Designing a Nanobody Against the ImuA Strand and Helix Surface

The target is the translesion DNA synthesis-associated protein ImuA from a Betaproteobacteria bacterium, possibly a single domain of it. The site poses a mixed chemical problem. A strand running from Leu104 to Ile107 offers greasy side chains alongside backbone groups that can hydrogen bond. Next to it lie the positive charge of Lys108 and a helix carrying Asp114, Trp117 and Ala118. A binder must cover the oily surface without neglecting the polar groups and charges around it.

The binder is a nanobody, and both chains are numbered sequentially from the first residue shown. Everything said here about structure and binding is computed; none of it has been measured in an assay. The starting design has no interface that the modelling places with confidence.

Target sequence: MQNKRDLLGLSTQLWWADGWPQSGAQRSIASGFQALDKQLPSGGWPCGALSELLSKQAGIGELRLLVPVLRQLTSQQKTVVLMSPPMLPYGPALACYGIDLQHLVIIKAKHLIDRLWAIEQCLRSNSLACILAWLPHTDLRPAIFRRLQLAAQQFEGPGFIFRPAAVQSQACAAPLRVLLSPGPQQSLGLRILKRRGPLHHDSLEIELPQSTQGLQLRALRLKAPAGEAPNASALQSGGASALAHHGASGQPLATSH

Starting nanobody: QVQLVESGGGLVQAGGSLRLSCAASGRTSSIFVMGWFRQAPGKEREIVGAILSTVNLPYYADSVRGRVTISRDYAQNTVYLQMNSLKPEDTAVYYCAAAALRLFVDFDFPENYDYWGQGTQVTVSS

Computed backbone of the complex, before any changes:
């Protein structure tokens, strides 16, 4: 089997070093982690493509992995969709990461077929900058994934599909597949299972973004004398009301009322 | 402030079809969800279906799935509910509802909708 790089007479270094596949083919958004971006073929999360994120369980920090992307996009007034997260995100925690909740939409799809259809419609939309979708532990035909990847080719931003690690061996049309594992001290382990281009095999460990929770504690001490701080305190003290404002009360974390 | 006006209700025989319209006016640029609820006599208001405005994503209650279609005309700010194979059990007042952009959208709960129309009667005779 011949190496595809050699078919064009180009050196391997020329193919990768000047961003050849990047300059005409693949847009990306920086992950916010330099070490991760170095292992991603386009220097960031691919836009117009699906990225499959696999984990043994929800809640290991997988949403925090995407905080830099969510912060960037929502700060730009762009809409991000969360499709059927396994647990309703706690609004105050998201706000503590600097995510503008006014541009975050959470959709619950009752049936899997409706969820898959909804994901496809979001990927075909020109009104959304990003979608995060959680699929259940179930056998998902490869043709469904190919259909979603085709829809993603029209999408301006990244599309993330979270699935259980148990489906790791199943065929998936997503050009990027990453296995997530919990690491020590709030770190997250990543192993790229599939990417465009040569696979650089090493596992990666990244420190997840710090919440503004430490800033919240400092702000609380500083806010004792100032009544205007609640308006300026979009970081932390408004988080409980943001949860209620966003209708999160119907979820397991629904204590807003 | 948004105003919603329903039309298209009336009397129809079982097995027939009916198309409801909901025209939105006012500050409609903030509307993220539009939907249809119904209330039969002596019953609570229940979801029929809804649509996410920005992505044209319809949602249907299980009781009407396969018999209704929701669509939107963005140029006229109008949402349509096409109902087919109507049954006497579909007899109710049908309300259009709309919600502004929110962190969480759950289509089933009337409490999540900020604006409501006056309702239009649909009667399905046997």
């Amino acid at each position: 089997m011949q190496n595809k790089r050699d078919l064009l007479g180009l050196s391997t270094q020329l193919w990768w070093a000047d961003g050849w596949p990047q300059s005409g083919a693949q847009r990306s958004i920086a992950s916010g982690f330099q070490a991760l971006d170095k292992q991603l073929p386009s220097g960031g999360w691919p836009c117009g493509a699906l990225s499959e994120l696999l984990s043994k369980q929800a809640g290991i920090g997988e949403l925090r992995l995407l905080v830099p992307v969510l912060r960037q996009l929502t700060s730009q007034q762009k809409t991000v969709v969360l499709m059927s997260p396994p647990m309703l995100p706690y609004g105050p925690a998201l706000a503590c990461y600097g995510i503008d909740l006014q541009h975050l939409v959470i959709i619950k799809a009752k049936h899997l077929i409706d969820r898959l259809w909804a994901i496809e419609q979001c990927l075909r939309s020109n009104s959304l900058a990003c979608i995060l979708a959680w699929l259940p532990h179930t056998d998902l035909r490869p043709a469904i994934f190919r259909r979603l990847q085709l829809a993603a080719q029209q999408f301006e931003g990244p599309g993330f599909i979270f699935r259980p690690a148990a489906v790791q061996s199943q065929a998936c049309a997503a050009p990027l597949r990453v296995l997530l594992s919990p690491g020590p001290q709030q770190s997250l382990g990543l192993r790229i299972l599939k990417r465009r281009g040569p696979l650089h095999h090493d596992s990666l460990e990244i420190e997840l973004p710090q919440s503004t929770q430490g800033l919240q504690l400092r702000a609380l001490r500083l806010k004792a004398p100032a009544g205007e701080a609640p308006n300026a305190s979009a970081l932390q003290s408004g988080g409980a009301s943001a949860l209620a404002h966003h209708g999160a009360s119907g979820q397991p974390l629904a204590t807003s009322h | 402030q948004v105003q919603l006006v329903e039309s298209g209700g009336g009397l129809v025989q079982a097995g027939g079809s009916l198309r409801l319209s909901c025209a939105a006016s006012g500050r409609t640029s903030s509307i993220f969800v539009m939907g249809w609820f119904r209330q039969a006599p002596g019953k609570e208001r229940e979801i029929v279906g809804a649509i996410l405005s920005t992505v044209n994503l319809p949602y249907y209650a299980d009781s009407v799935r396969g018999r209704v279609t929701i669509s939107r005309d963005y140029a006229q700010n109008t949402v349509y509910l096409q109902m087919n194979s109507l049954k006497p059990e579909d007899t109710a007042v049908y309300y259009c509802a709309a919600a502004a952009l929110r962190l969480f959208v759950d289509f089933d709960f009337p409490e999540n909708y900020d604006y409501w129309g006056q309702g239009t009667q649909v009667t399905v005779s046997s």

1. The first design carries phenylalanine 104 to asparagine, in CDR3. Our calculations indicate that this mutation disfavors complex formation with the target. Neither the parent nor the variant settles into a reliable pose, so there are no contacts to compare. A tentative inference is that a small polar side chain gives up the broad aromatic surface that phenylalanine could offer an oily site. The starting design remains the incumbent.

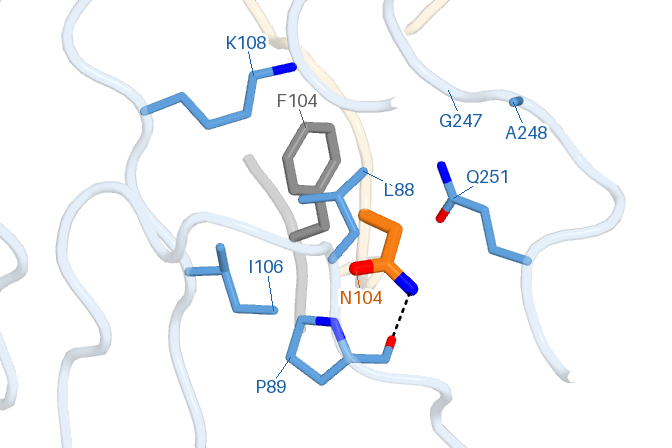
Close-up of Phe104 to Asn, old side chain gray and new one orange, with target residues including Leu88, Pro89, Ile106 and Lys108 in blue. Here and below, any dashes link polar atoms that lie close in one sampled model; only those that persist from model to model count as bonds in the text.

2. The next design carries serine 53 to leucine, in CDR2. Swapped into the incumbent, this mutation is predicted to boost binding to the target. Leu53 itself has no lasting contact with ImuA, and the starting design gives no reliable interface for comparison. The contacts therefore don't explain the gain. The leucine is carried forward.

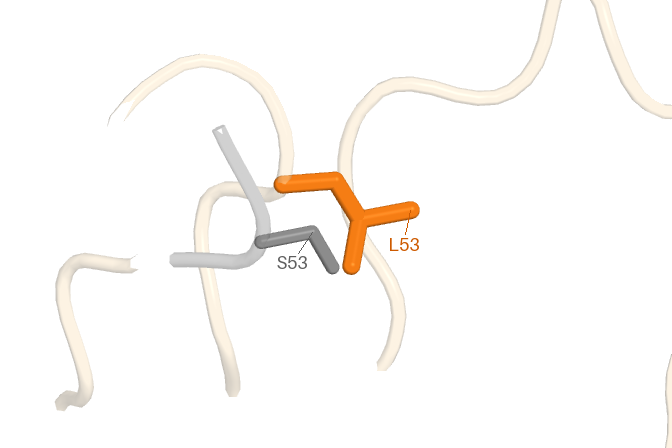
Close-up of Ser53 to Leu, with no target residue close enough to be drawn.

3. This design combines phenylalanine 104 to tyrosine with asparagine 112 to glutamine, both in CDR3. All told, the double variant is predicted to bind the target more strongly. Before the change, residue 104 is held only by a backbone-to-backbone hydrogen bond with the target's Ile106. Tyr104 instead packs against Leu88 and Ile106, and its side chain hydrogen bonds to the backbone of Pro89. The likely benefit is that tyrosine keeps an aromatic ring and adds a hydroxyl. The pose also shifts: binder Leu103 and Val105 gain backbone hydrogen bonds to the strand, while Leu52 loses its packing on the target's Val105. Residue 112 touches nothing before or after, but its share can't be separated. Both mutations stay.

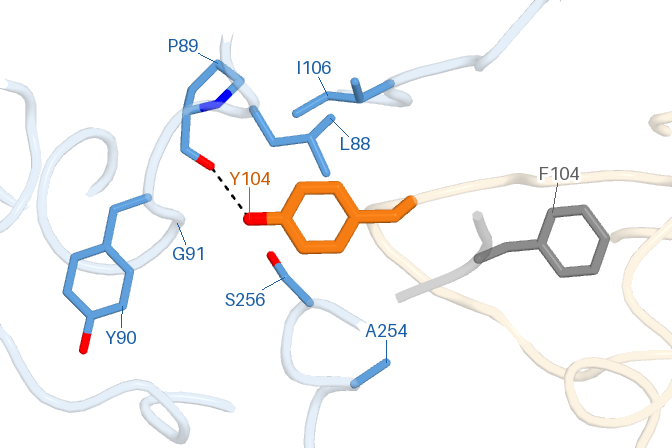
Close-up of Phe104 to Tyr, the old binder laid onto the new pose, with target residues including Leu88, Pro89, Gly91 and Ile106.

4. Three mutations come together here: valine 55 to threonine and tyrosine 59 to tryptophan in CDR2, and leucine 101 to asparagine in CDR3. With them in place, modelled binding to the target is far stronger than for the incumbent. Val55 packs on Leu128; Thr55 keeps that contact, adds Thr79, and has a hydrogen bond from its own backbone to Ser127. Tyr59 only grazes Asp114, whereas Trp59 packs across Ala109, Asp114 and Ala118. The larger aromatic surface plausibly helps, though no single mutation can claim the gain. Residue 101 makes no lasting contact in either form. The pose shifts, and the binder's Arg65 now packs on Asp114. All three mutations are kept.

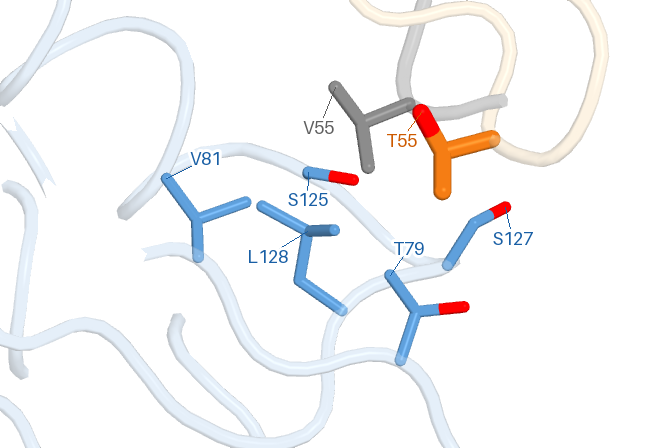
Close-up of Val55 to Thr, with target residues including Thr79, Ser127 and Leu128.

5. This design carries leucine 103 to tryptophan, in CDR3. The predicted effect of the mutation on binding is strongly negative. Leu103 packs on Leu104 and Ile106 of the target. Trp103 still packs on Ile106 and keeps the backbone hydrogen bond there, but it trades Leu104 for Gly91 and Leu101. The pose shifts, and Trp59 loses Ala109 and Ala118. The bulkier side chain probably doesn't fit the space leucine fills. The incumbent stands.

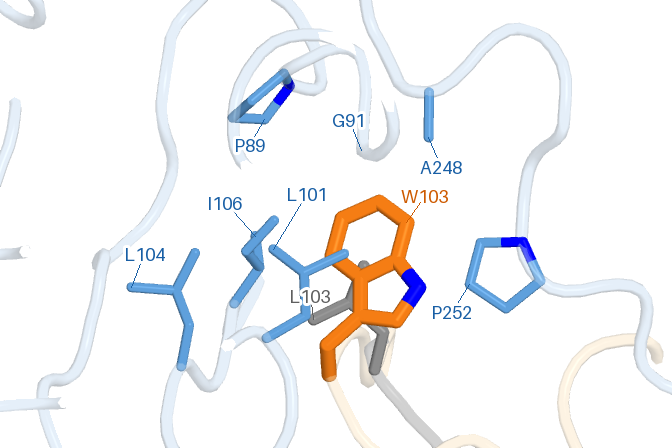
Close-up of Leu103 to Trp, with target residues including Gly91, Leu101, Leu104 and Ile106.

6. Three CDR3 mutations are combined: tyrosine 104 to arginine, phenylalanine 107 to isoleucine and phenylalanine 109 to alanine. Against the target, this variant is predicted to perform far worse than the incumbent. Tyr104 has its packing and its hydrogen bond to Pro89, and Phe107 packs on Ile107; Phe109 has no lasting contact. The variant has no reliable pose, so none of these contacts can be counted on. Removing three aromatic rings at once is a plausible cause, but the individual contributions remain unknown. None of the three is kept.

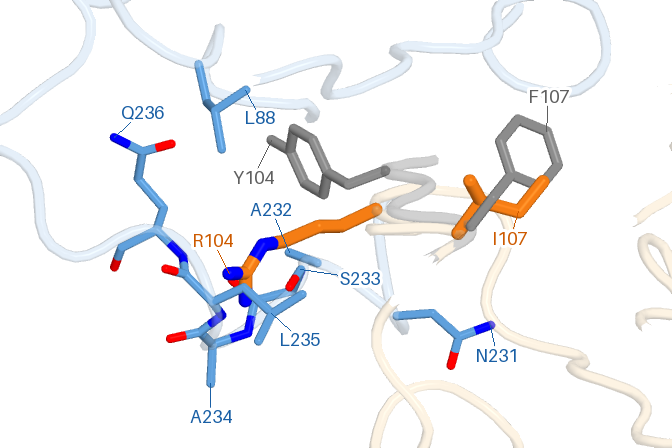
Close-up of Tyr104 to Arg and Phe107 to Ile, the variant laid onto the earlier design's pose, with target residues including Leu88, Ser233 and Leu235.

7. The mutation here is arginine 102 to leucine, in CDR3. Our calculations indicate that it strongly disfavors complex formation with the target. Neither side chain holds a lasting contact with ImuA, so the loss has no direct explanation at this position. What does change is the pose, and Arg65 of the binder no longer packs on the target's Asp114. Arginine 102 is retained.

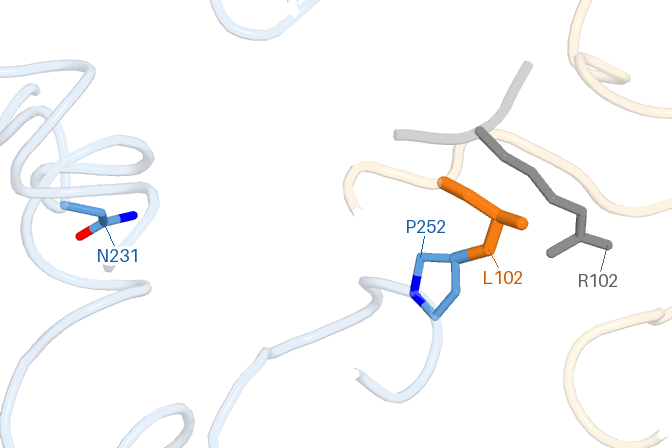
Close-up of Arg102 to Leu, with target residues Asn231 and Pro252.

8. Three CDR3 mutations are made together: alanine 99 to glycine, alanine 100 to leucine and phenylalanine 109 to asparagine. Swapped into the incumbent, the set is predicted to boost binding to the target. None of the three positions touches ImuA before or after, so any help must be indirect, perhaps through the shape of the loop. Elsewhere, the side chain of Arg102 now packs on Gln102 and hydrogen bonds to its backbone, and Tyr104 adds a hydrogen bond to the backbone of Gly91. In exchange, Phe32 loses its packing on Val105 of the target, and binder Asp106 gives up its salt bridge with Lys108. All three mutations are carried forward, without a way to rank them.

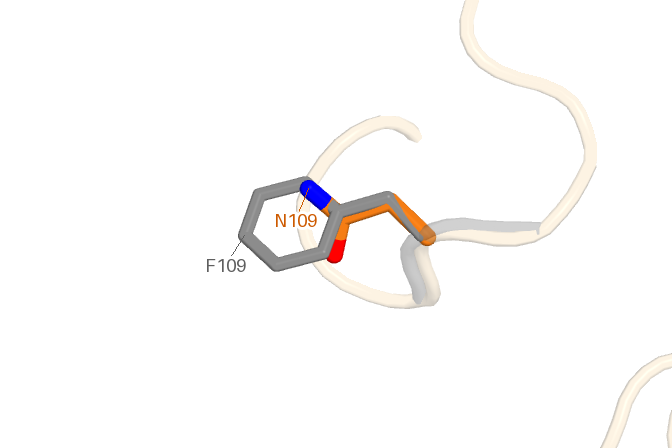
Close-up of Phe109 to Asn, the old binder laid onto the new pose, with no target residue close enough to be drawn.

9. This design pairs tyrosine 104 to leucine with aspartate 106 to alanine, both in CDR3. All told, the double variant is predicted to bind the target much more weakly. Tyr104 packs on Leu88 and Ile106 and hydrogen bonds to the backbone of Pro89 and Gly91; Leu104 packs only on Lys108. Asp106 packs on Lys108, which Ala106 merely grazes. Leucine has no hydroxyl to replace tyrosine's hydrogen bonds, a likely part of the loss, although the pose also shifts and the alanine may contribute. The incumbent is unchanged.

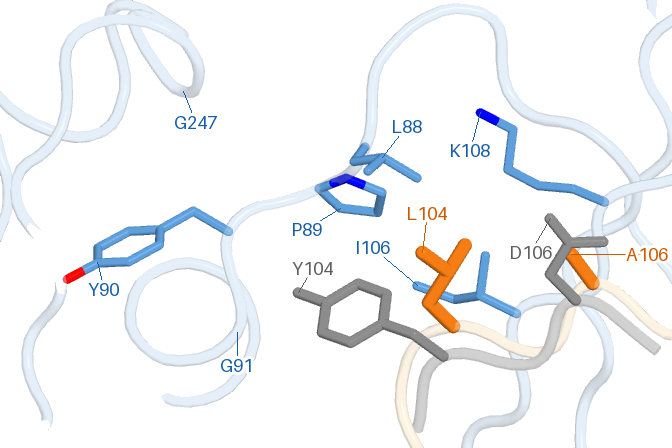
Close-up of Tyr104 to Leu and Asp106 to Ala, with target residues including Leu88, Pro89, Ile106 and Lys108.

10. The mutation is phenylalanine 107 to leucine, in CDR3. With it in place, predicted binding to the target is far weaker than for the incumbent. Both side chains pack on the target's Ile107, so the direct contact looks preserved. Around it, Leu52 loses Val105, Trp59 swaps Ala109 for Trp117, and Arg102 loses Gln102. Leucine's smaller, non-aromatic surface may anchor the loop less well, but the contacts explain only part of so large a drop. Phenylalanine 107 stays.

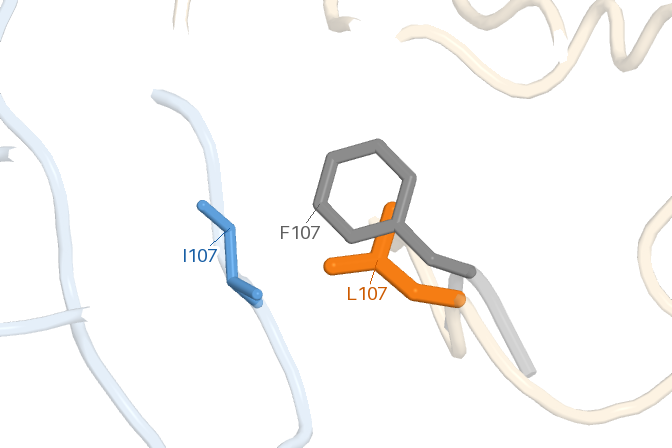
Close-up of Phe107 to Leu, with target residue Ile107.

11. Tyrosine 104 in CDR3 is changed to tryptophan. The predicted effect of this mutation on binding is negative. Trp104 keeps the packing on Leu88 and Ile106 and adds Lys108, but both hydrogen bonds to the backbone of Pro89 and Gly91 disappear. Tryptophan lacks tyrosine's hydroxyl, so extra aromatic surface probably doesn't make up for the lost polar contacts. Tyrosine 104 is retained.

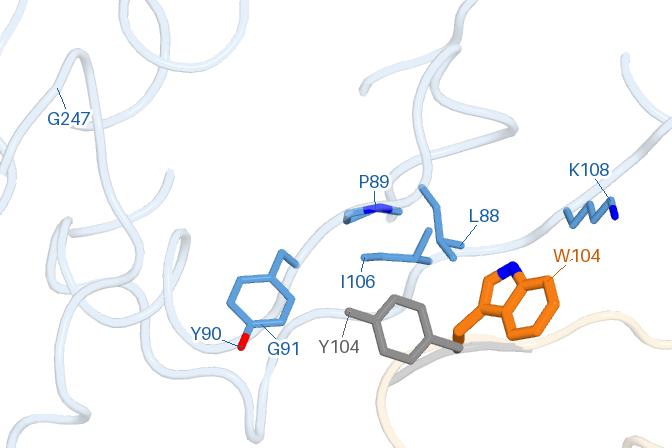
Close-up of Tyr104 to Trp, with target residues including Leu88, Pro89, Gly91, Ile106 and Lys108.

12. Three mutations are combined: proline 58 to isoleucine in CDR2, with asparagine 101 to tyrosine and arginine 102 to histidine in CDR3. Against the target, this variant is predicted to perform worse than the incumbent. Residue 58 is marginal in either form. Tyr101 gains packing on Gln102 and a side-chain hydrogen bond to the backbone of Leu101, while His102 loses both of arginine's contacts with Gln102. Histidine's shorter reach may matter, but the three effects can't be separated. None is adopted.

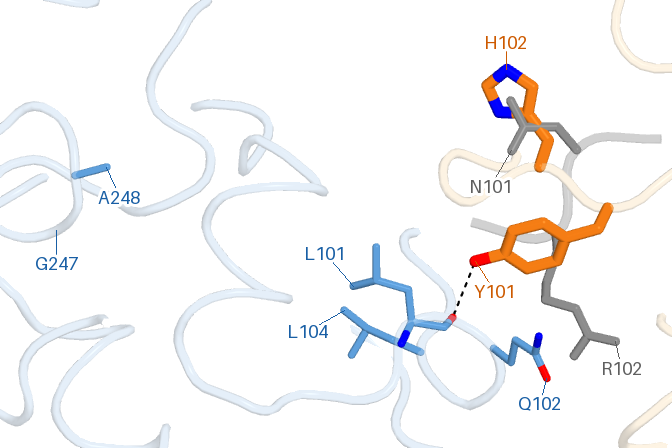
Close-up of Arg102 to His and Asn101 to Tyr, with target residues including Leu101, Gln102 and Leu104.

13. The mutation is asparagine 101 to serine, in CDR3. Our calculations indicate that it is neutral toward complex formation with the target. Neither side chain makes a lasting contact, which fits a small polar swap with little consequence. Some neighbors rearrange: Phe32 packs on the target's Val105, while Leu52 leaves it and Arg102 stops packing on Gln102. The incumbent keeps its asparagine.

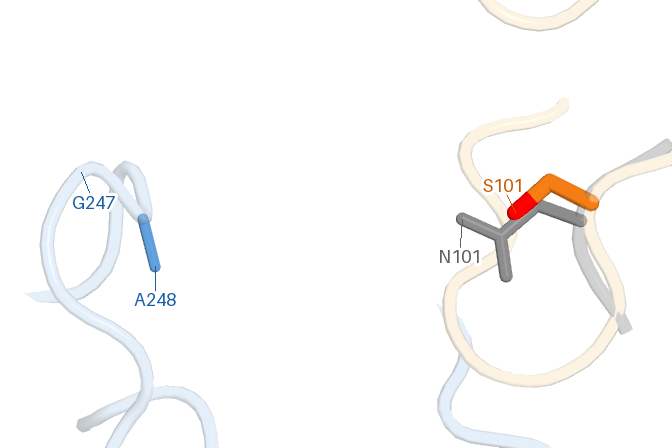
Close-up of Asn101 to Ser, with target residues Gly247 and Ala248.

14. Three CDR2 mutations come together: leucine 52 to isoleucine, threonine 55 to isoleucine and tryptophan 59 to tyrosine. Swapped into the incumbent, the set is predicted to impair binding to the target. Ile52 packs on Ile107 instead of Val105. Ile55 keeps threonine's contacts, including the backbone hydrogen bond to Ser127, and adds packing on Ser127. Tyr59 gains a hydrogen bond to Asp114 but loses Ala109 and Ala118, plausibly because its ring system is smaller. The pose shifts as well, and Tyr104 loses its hydrogen bonds to Pro89 and Gly91. The blame can't be assigned to one mutation, and none is kept.

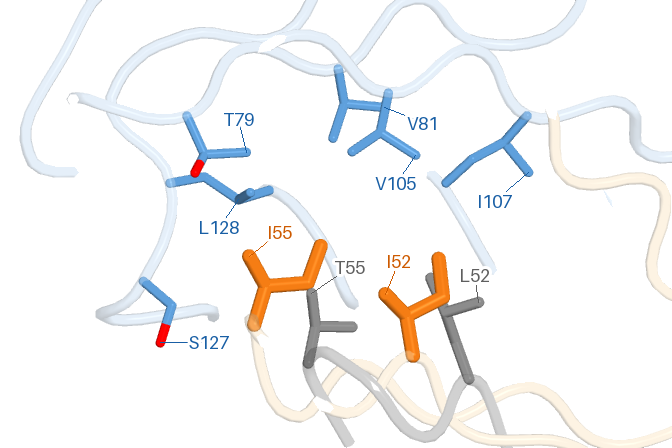
Close-up of Thr55 to Ile and Leu52 to Ile, with target residues including Thr79, Val105, Ile107 and Leu128.

15. This design pairs valine 105 to alanine with aspartate 106 to lysine, both in CDR3. All told, the double variant is predicted to bind the target much more weakly. Val105 packs on the target's own Val105 and shares backbone hydrogen bonds with Ile106 and Lys108, while Asp106 packs on Lys108. With both residues changed, no reliable pose remains. Placing a lysine where the aspartate met Lys108 would bring like charges together, a plausible cause, though the smaller alanine could also contribute. Both original residues stay.

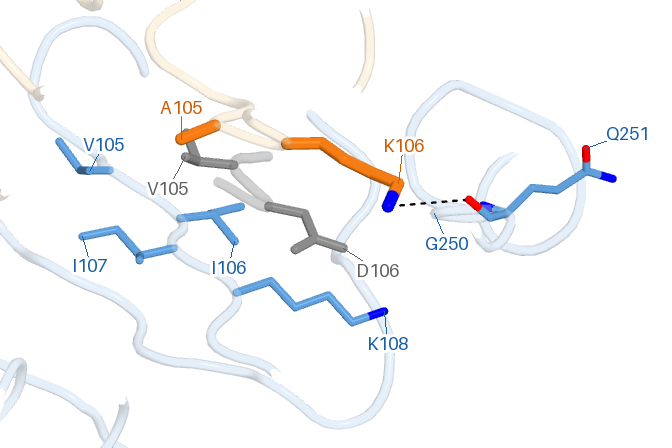
Close-up of Val105 to Ala and Asp106 to Lys, with target residues including Val105, Ile106, Ile107 and Lys108.

16. The mutation is leucine 52 to isoleucine, in CDR2, now on its own. With it in place, predicted binding to the target is about the same as for the incumbent. Leu52 packs on Val105, whereas Ile52 only brushes Val105 and Ile107. Phe32 picks up packing on Val105 and Asp106 forms a salt bridge with Lys108, while Arg102 loses its contacts with Gln102. These gains and losses may offset one another, since the two side chains are similar in size and greasiness. The incumbent is retained.

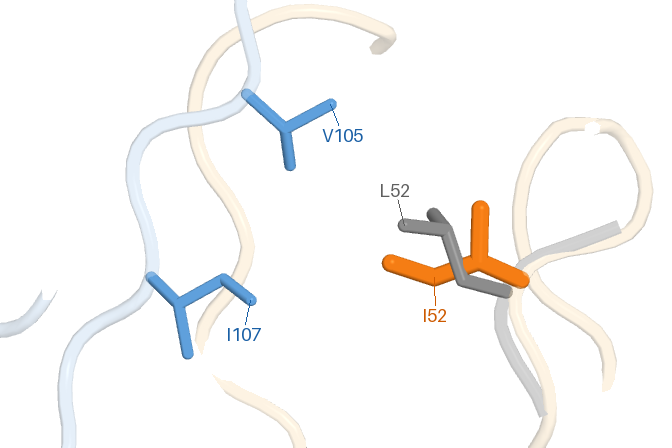
Close-up of Leu52 to Ile, with target residues Val105 and Ile107.

The best design overall is therefore the one formed by adding glycine 99, leucine 100 and asparagine 109 to the earlier gains. It is predicted to bind far better than the starting nanobody, through an interface modelled with confidence.

Best nanobody: QVQLVESGGGLVQAGGSLRLSCAASGRTSSIFVMGWFRQAPGKEREIVGAILLTTNLPWYADSVRGRVTISRDYAQNTVYLQMNSLKPEDTAVYYCAAGLNRLYVDFDNPEQYDYWGQGTQVTVSS

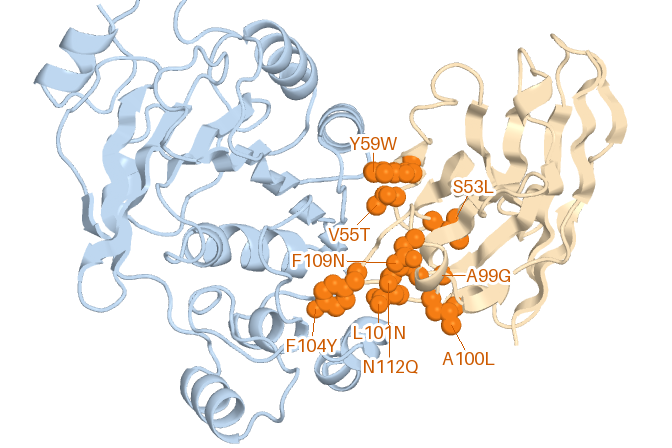
The whole final complex, target pale blue and binder pale orange, with side chains that differ from the start shown as orange spheres.

What this target wants, as far as the predictions go, is a CDR3 that lines up with the strand and a CDR2 that covers the neighboring helix and loops. At position 104 they favor tyrosine, whose ring packs on Leu88 and Ile106 while its hydroxyl reaches backbone groups at Pro89 and Gly91. Tryptophan alone falls short there, and the non-aromatic replacements all fare worse, though two of them were tested alongside other mutations. Position 107 favors phenylalanine against Ile107, since leucine alone costs a great deal. Position 103 favors leucine, and tryptophan is best avoided.

Valine 105 and aspartate 106 sit well against the strand and Lys108. A positive charge at 106 looks risky, but the evidence comes from paired changes. Arginine 102 is worth keeping, because leucine alone is strongly disfavored even though the contacts don't say why.

In CDR2, tryptophan 59 and threonine 55 belong to the most favorable combination, with a broad aromatic surface over Ala109, Asp114 and Ala118 as the likeliest asset; neither has been isolated. Position 52 accepts leucine or isoleucine, and position 101 accepts asparagine or serine. Arg65 forms a salt bridge with the target's Asp114 and was never varied, so preserving it is the cautious choice. Binder Asp62 and Asp108 lie near that same acid, so adding more negative charge there is unlikely to help.